Q: A glycine, with no side chain to cover its backbone, sits near the start of a helix in this site. What protein is it part of?

A: A bacterial NifB/NifX family molybdenum-iron cluster-binding protein, here the target of a helical minibinder. Every structure and binding effect discussed is computed, not measured.

Q: Here are the sequences.

Target: MTIASTFDKETGDVFQHFGRTETFRIYTVEDGKITDKHDVSAAETGGHAALAPFLKEHGVSALIAGGIGGGARAALSSYGIALYPGVSGNADKAAEALANGTLIYDENATCHHHDGEHSCHHHGEGDGCHHSC

Starting binder: SYREYRRRQRRRFLRLFREEAYELLERYRRGEISRRELVEQLMYSFDEWAEVMAVFRLLSPRARRRLRRIVEDVLREA

Folding the sequences together gives this model.
């Protein structure tokens, strides 16, 4: 089984904005264990919905993510990619948890934000942070 | 048929976008976001859904107009 995580190269964490993801870490899972990992660049994809077919081309069947928009979610679903959203922290640990069935994730982690907390500022910041993901 | 499948898929994507757009309107009405934030998030969502439909080869001039009409309806109701 092949799983992917959005990946922050600076921290090693799950990257929190799916549409802005430039790097995915790809994991091979065998018998509930990670047996391989490697990074792929998505910087040339244009982002957003184009990331779903990109992941499919890399054989990905499951994705670990932070925030993700409704359109990207629909595209992943249409490619048969299982989504595990609302994940934060170390990506390798999250992938291990998914592989052994213990990952904590938030099925409701979408771009509608009635809980008000997305780690993005609503004021004073330019185009570098989008609340809708 | 494949044409019927595509019509259903296009209709489904438009419905999902409409639901998302009206959820943003509800957040605005509850005071959770400002009108400026509503416009910004609605346009970001519009752009994302247009890209999804293009990837699935479901985006025509007519489909784009239907997406835009949803945006216009939400903003009119705000």
């Amino acid at each position: 089984m092949t799983i992917a995580s959005t990946f922050d190269k600076e921290t090693g964490d799950v990257f929190q904005h799916f549409g802005r993801t430039e790097t995915f870490r790809i994991y091979t899972v065998e018998d509930g264990k990670i047996t391989d990992k490697h990074d792929v660049s998505a910087a040339e994809t244009g982002g957003h919905a184009a990331l779903a077919p990109f992941l499919k081309e890399h054989g990905v069947s499951a994705l670990i993510a932070g925030g993700i928009g409704g359109g990207a979610r629909a595209a992943l679903s249409s490619y048969g990619i299982a989504l595990y959203p609302g994940v934060s922290g170390n990506a390798d640990k999250a992938a291990e948890a998914l592989a052994n069935g213990t990952l904590i994730y938030d099925e409701n982690a979408t771009c509608h934000h009635h809980d008000g907390e997305h780690s993005c500022h609503h004021h004073g910041e330019g185009d570098g942070c989008h609340h809708s993901c | 048929s494949y044409r019927e499948y595509r019509r259903r898929q296009r209709r489904r994507f438009l419905r999902l976008f409409r639901e998302e757009a009206y959820e943003l309107l509800e957040r605005y009405r509850r005071g959770e976001i400002s009108r400026r934030e509503l416009v910004e998030q609605l346009m970001y969502s519009f752009d994302e859904w247009a890209e999804v439909m293009a990837v699935f080869r479901l985006l025509s001039p007519r489909a784009r107009r239907r997406l835009r009409r949803i945006v216009e309806d939400v903003l009119r109701e705000a």

Is the binder's Arg12Phe, Glu48Gln variant predicted to bind more poorly than the starting design, our reference?

A: Yes, much more poorly. In the reference, binder Arg12 grazes target Ser78, while binder Glu48 lies against target Gly69 and Gly71 and hydrogen-bonds to the backbone of Gly71 and Ala72. The candidate cannot be placed reliably. Exposed backbone NH groups at a helix start suit a negative charge, so neutral glutamine may grip less well, though either mutation could be responsible.

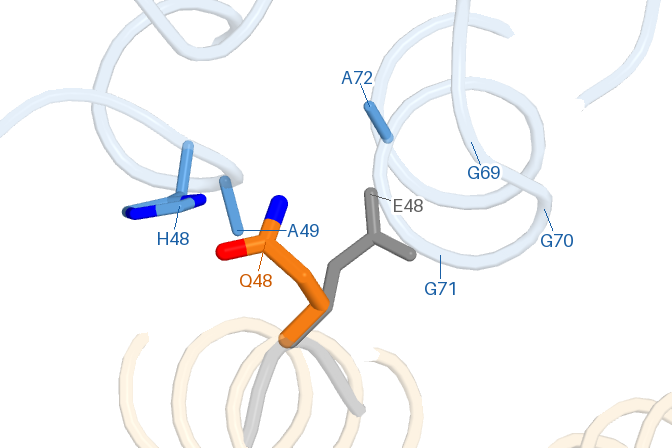
Glu48Gln overlaid on the reference pose near target Gly69, Gly71 and Ala72, with the old side chain gray, the new one orange and target residues blue. Dashes in these pictures mark polar contacts in a single prediction; a bond that most other predictions lack is treated as absent in the text.

Q: Quick check on Glu23His with Glu32Asp: predicted gain, loss, or wash?

A: Wash. The binder's first helix loses the hydrogen bond from Glu23 to target His112, which suggests that bond is dispensable. Binder position 32, in a loop, makes no lasting contact either way.

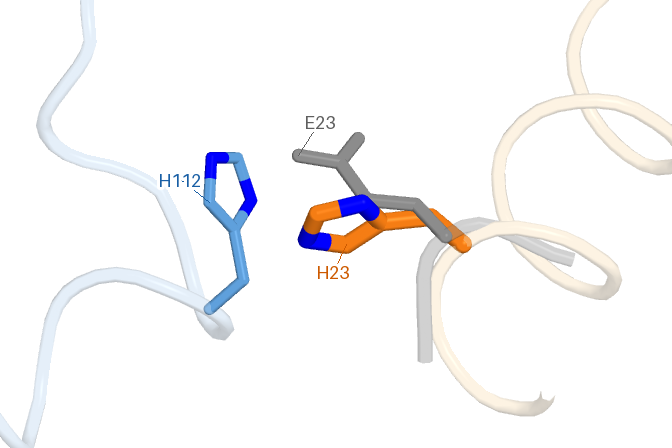
Glu23His beside target His112.

Q: Say whether Gln41Met with Phe56Glu hurts or helps modelled binding.

A: It hurts badly, and the pose becomes uncertain. On the reference's second helix, Gln41 rests against target His131, and Phe56 covers target Ala75, Ser78 and Tyr79. A charge on that largely nonpolar patch is a plausible cost.

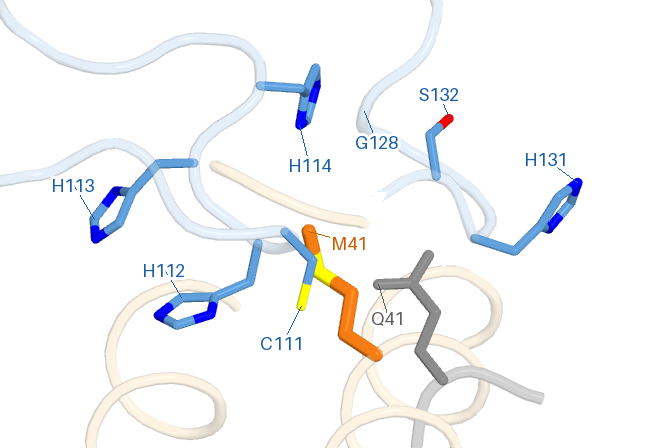
Gln41Met near target His113, His114 and His131.

Q: Is the Glu32Leu, Phe56Arg candidate expected to be a poorer binder than the reference?

A: Yes, far poorer, with no dependable placement. Binder Glu32 has no steady contact to lose, so suspicion falls on position 56. The patch around target Tyr79 seems to welcome neither charge.

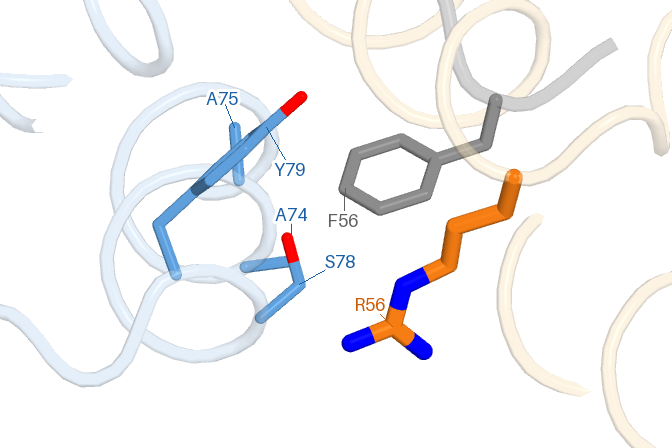
Phe56Arg near target Ala75, Ser78 and Tyr79.

Q: Gln41Glu with Glu48Pro: a computed gain, loss, or wash?

A: Loss, and the binding mode is unclear. Binder Gln41 normally touches target His131, but proline at binder position 48 is the likelier problem. It cannot make glutamate's hydrogen bonds to the target backbone, and it tends to disrupt helices.

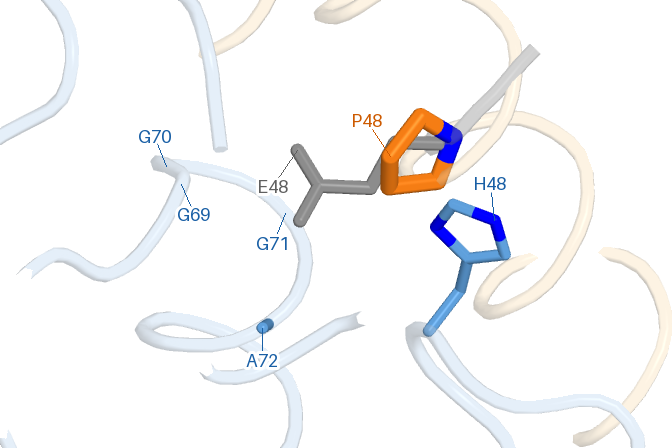
Glu48Pro overlaid on the reference pose near target Gly69, Gly71 and Ala72.

Q: Does Glu23Phe with Glu51Val hurt or help predicted binding?

A: It hurts greatly, leaving no trustworthy pose. In the reference, binder Glu23 bonds to target His112 and binder Glu51 leans on target His48. Since the His112 bond appears expendable, short, nonpolar valine may be a poor partner for His48, although the added phenylalanine could also contribute.

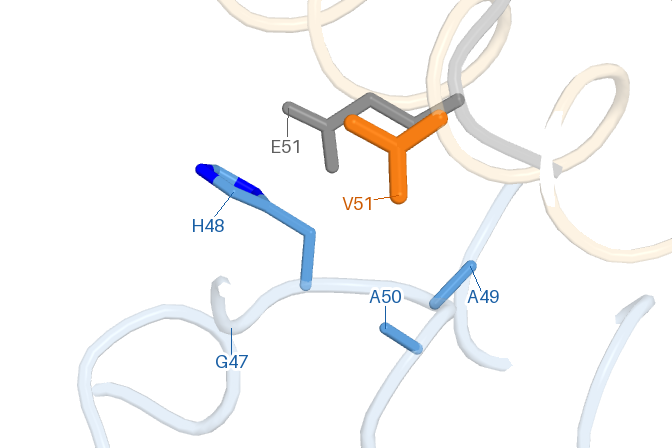
Glu51Val near target His48 and Ala49.

Q: Is the Glu23Asn, Gln41Asp variant modelled as a poorer binder than the reference?

A: No, a better one, and it becomes the reference. Binder Asn23 gives up target His112, and binder Asp41 only brushes target His123, where glutamine rests on His131. These contacts do not explain the gain. The whole pose shifts, and neither mutation can take the credit alone.

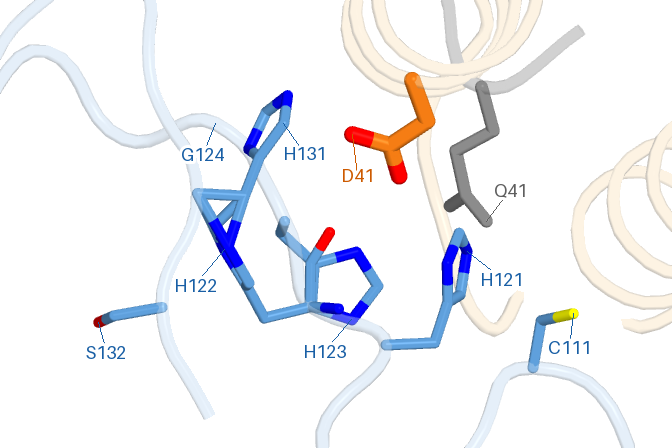
Gln41Asp near target His123 and His131.

Q: What is the prediction for Val52Gln with Phe56Met: gain, loss, or wash?

A: A large gain, and both mutations carry forward. Binder Val52 touches only target Gly71 in the shifted pose, whereas glutamine reaches Ala49, Gly71 and Ala75 and hydrogen-bonds to Ala49's backbone. Binder Met56 keeps target Ala75 and Tyr79 but releases Ser78.

Elsewhere, binder Arg12 gains hydrogen bonds to target Ser77 and the Ala74 backbone, and binder Glu51 gains one to target His48. A longer polar side chain beside a flexible nonpolar one may let the helices seat more closely.

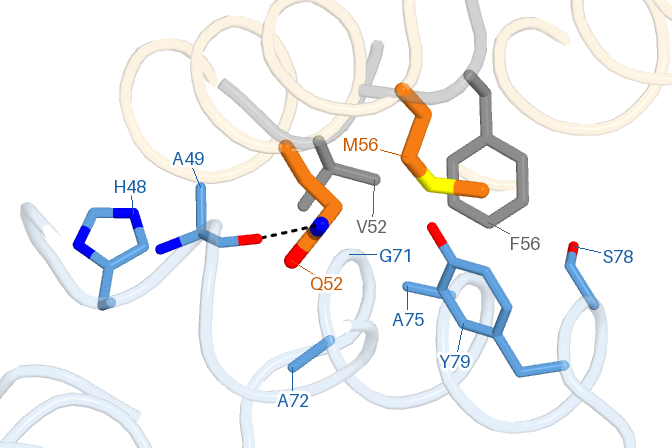
Val52Gln and Phe56Met near target Ala49, Gly71, Ala75 and Tyr79.

Q: Say whether Asp41Lys with Glu48Lys should hurt or help binding.

A: It is predicted to hurt severely, and the pose is unresolved. In this reference, binder Asp41 touches target His113 and bonds to His114, while binder Glu48 still holds the target's Gly71 and Ala72 backbone. Both charges reverse, and lysine cannot accept hydrogen bonds from backbone NH groups.

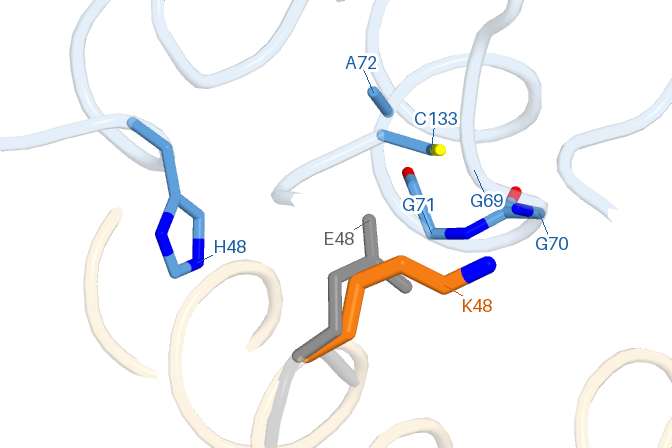
Glu48Lys overlaid on the reference pose near target Gly69, Gly71 and Ala72.

Q: Is the Glu37His, Glu48His candidate computed to bind more poorly?

A: Yes, by a wide margin. Binder position 37 trades a hydrogen bond with target His114 for contact with His130. The binder's new His48 bonds to the target's own His48 and leaves Gly69, Gly71 and Ala72. Histidine contacts apparently do not make up for the lost backbone grip.

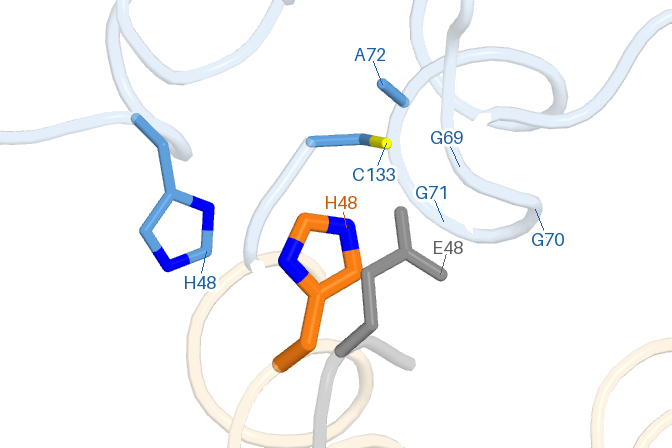
Glu48His near target His48, Gly71 and Ala72.

Q: Trp49Gln with Glu51Leu: expected gain, loss, or wash?

A: A heavy loss, with no reliable arrangement. Binder Trp49 normally spreads over target Gly70, Gly71 and Ala74, a flat surface suited to a broad ring. Glutamine offers less cover, and leucine cannot keep binder Glu51's hydrogen bond to target His48. Either could matter.

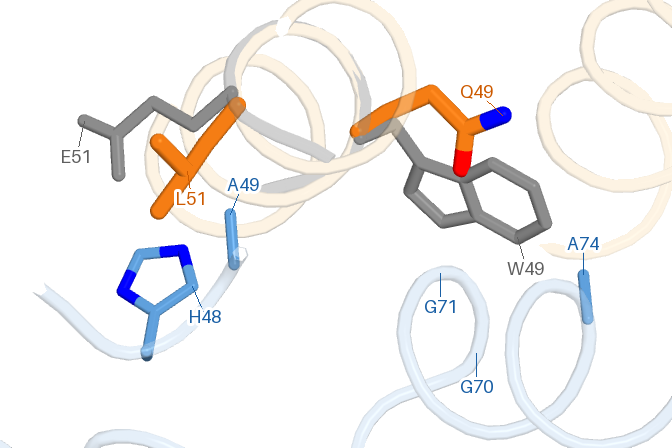
Trp49Gln and Glu51Leu overlaid on the reference pose near target His48, Gly70, Gly71 and Ala74.

Q: Does Arg12Phe with Met56Ser hurt or help in the predictions?

A: It hurts sharply, and placement is doubtful. Phenylalanine cannot make binder Arg12's hydrogen bonds to target Ser77, Ser78 and the Ala74 backbone. Serine is probably too small and polar to replace binder Met56 against target Ala75 and Tyr79.

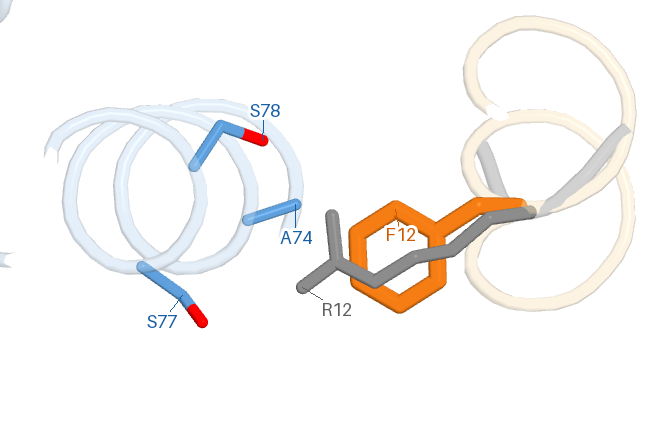
Arg12Phe overlaid on the reference pose near target Ala74, Ser77 and Ser78.

Q: Is the Leu16Ile, Glu51Leu variant a poorer predicted binder than the reference?

A: Yes, far poorer, with no settled pose. Binder Leu16 only skims target Ala74, and isoleucine is a modest change, though it may affect the binder's own packing. Again a nonpolar residue replaces binder Glu51, suggesting that target His48 prefers a polar partner.

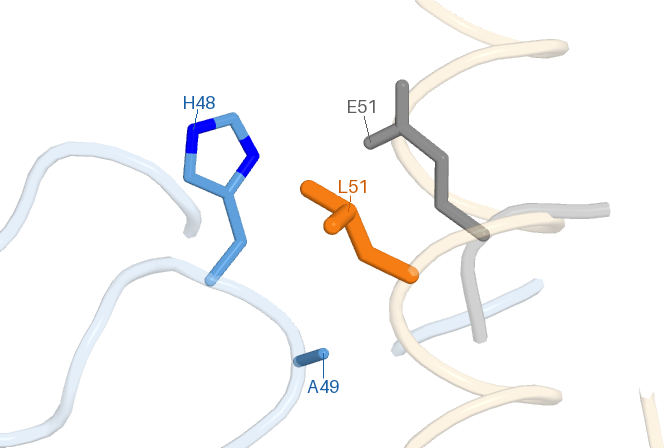
Glu51Leu near target His48 and Ala49.

Q: Gln9Leu with Tyr44Leu: modelled gain, loss, or wash?

A: Gain, making this the reference. Binder Leu9 rests on target Ser78 in place of glutamine's hydrogen bond. Binder Tyr44 touches target His113 and His131 and bonds to the backbone of His131, Ser132 and Cys133, while leucine simply nestles against His130 and His131. Binder Arg12 also loses its bonds to target Ala74 and Ser78.

Fewer hydrogen bonds can evidently accompany a better prediction. Leucine's preference for helices and its nonpolar contacts may compensate, but that is an inference.

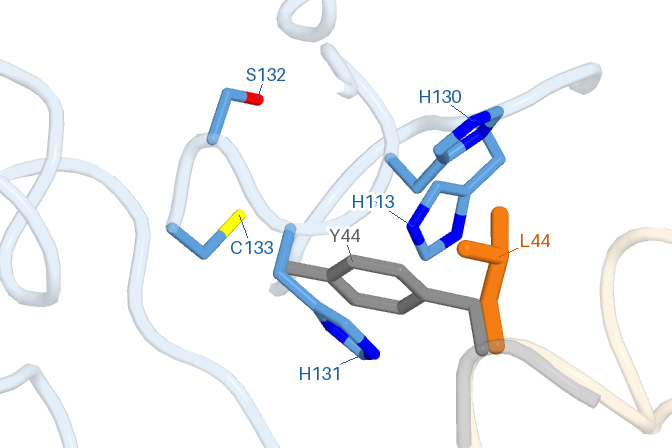
Tyr44Leu near target His113, His130 and His131.

Q: Say whether Glu48Ala with Trp49His hurts or helps computed binding.

A: It hurts a great deal, and the pose is unreliable. Alanine cannot make binder Glu48's bonds to the target's Gly71 and Ala72 backbone, and histidine would cover less of target Gly70, Gly71 and Ala74 than binder Trp49.

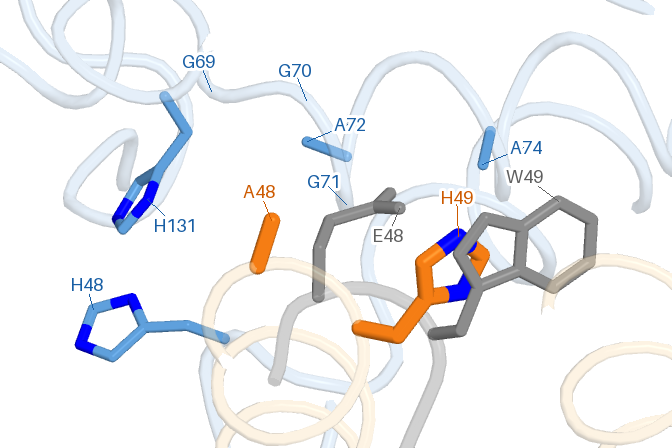
Glu48Ala and Trp49His near target Gly70, Gly71, Ala72 and Ala74.

Q: Is the Glu20Lys, Trp49Phe candidate expected to bind more poorly than the reference?

A: Yes, much more poorly, with no clear placement. Binder Glu20 only grazes target Gly70. Phenylalanine keeps position 49 aromatic but may be too small for the target's glycine-rich surface, though the charge reversal could share the blame.

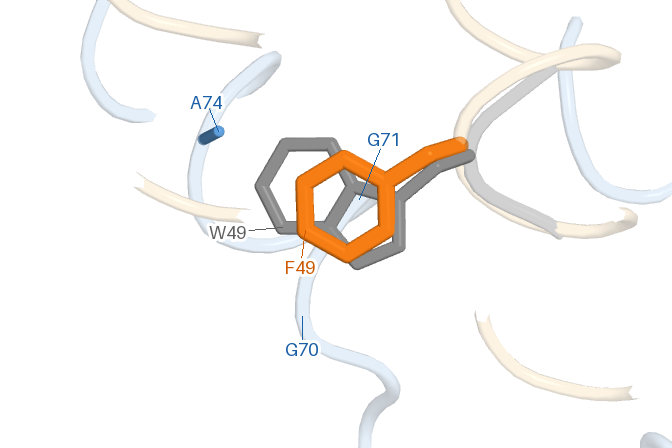
Trp49Phe overlaid on the reference pose near target Gly70, Gly71 and Ala74.

Q: Which design is best overall?

A: The one carrying Gln9Leu, Glu23Asn, Gln41Asp, Tyr44Leu, Val52Gln and Phe56Met. It is predicted to bind far better than the start, with a confidently modelled interface.

Its sequence is: SYREYRRRLRRRFLRLFREEAYNLLERYRRGEISRRELVEDLMLSFDEWAEQMAVMRLLSPRARRRLRRIVEDVLREA

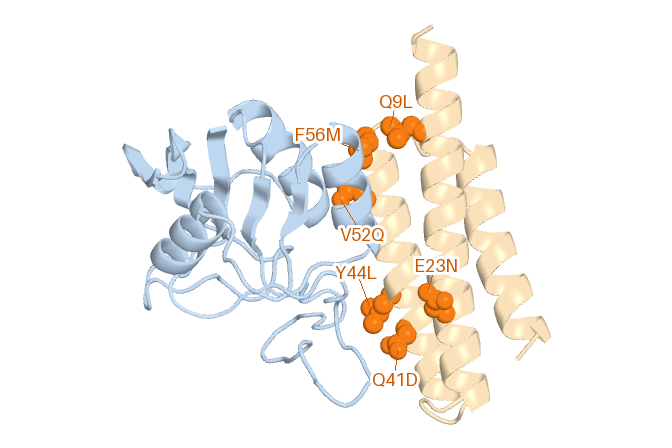
The whole final complex, with the target pale blue, the binder pale orange and side chains that differ from the start as orange spheres.

Q: What does this target want from a binder?

A: The predictions favor a second helix carrying glutamate at 48 for the target's Gly71 and Ala72 backbone, and broad tryptophan at 49 over its glycines. They also favor glutamate at 51 for target His48, glutamine at 52 for the Ala49 backbone, and a sizeable nonpolar residue such as methionine at 56 for Ala75 and Tyr79.

Around that core, binder Glu37, Asp41 and Leu44 meet the target's histidine-rich tail, while binder Leu9, Arg12 and Phe13 line the target helix from Ala74 to Ser78.

Mutations come in pairs, so individual roles remain inferred. Still, the predictions argue against replacing binder Glu48, shrinking Trp49, putting a nonpolar residue at 51 or phenylalanine at 12, and making position 56 charged or small and polar.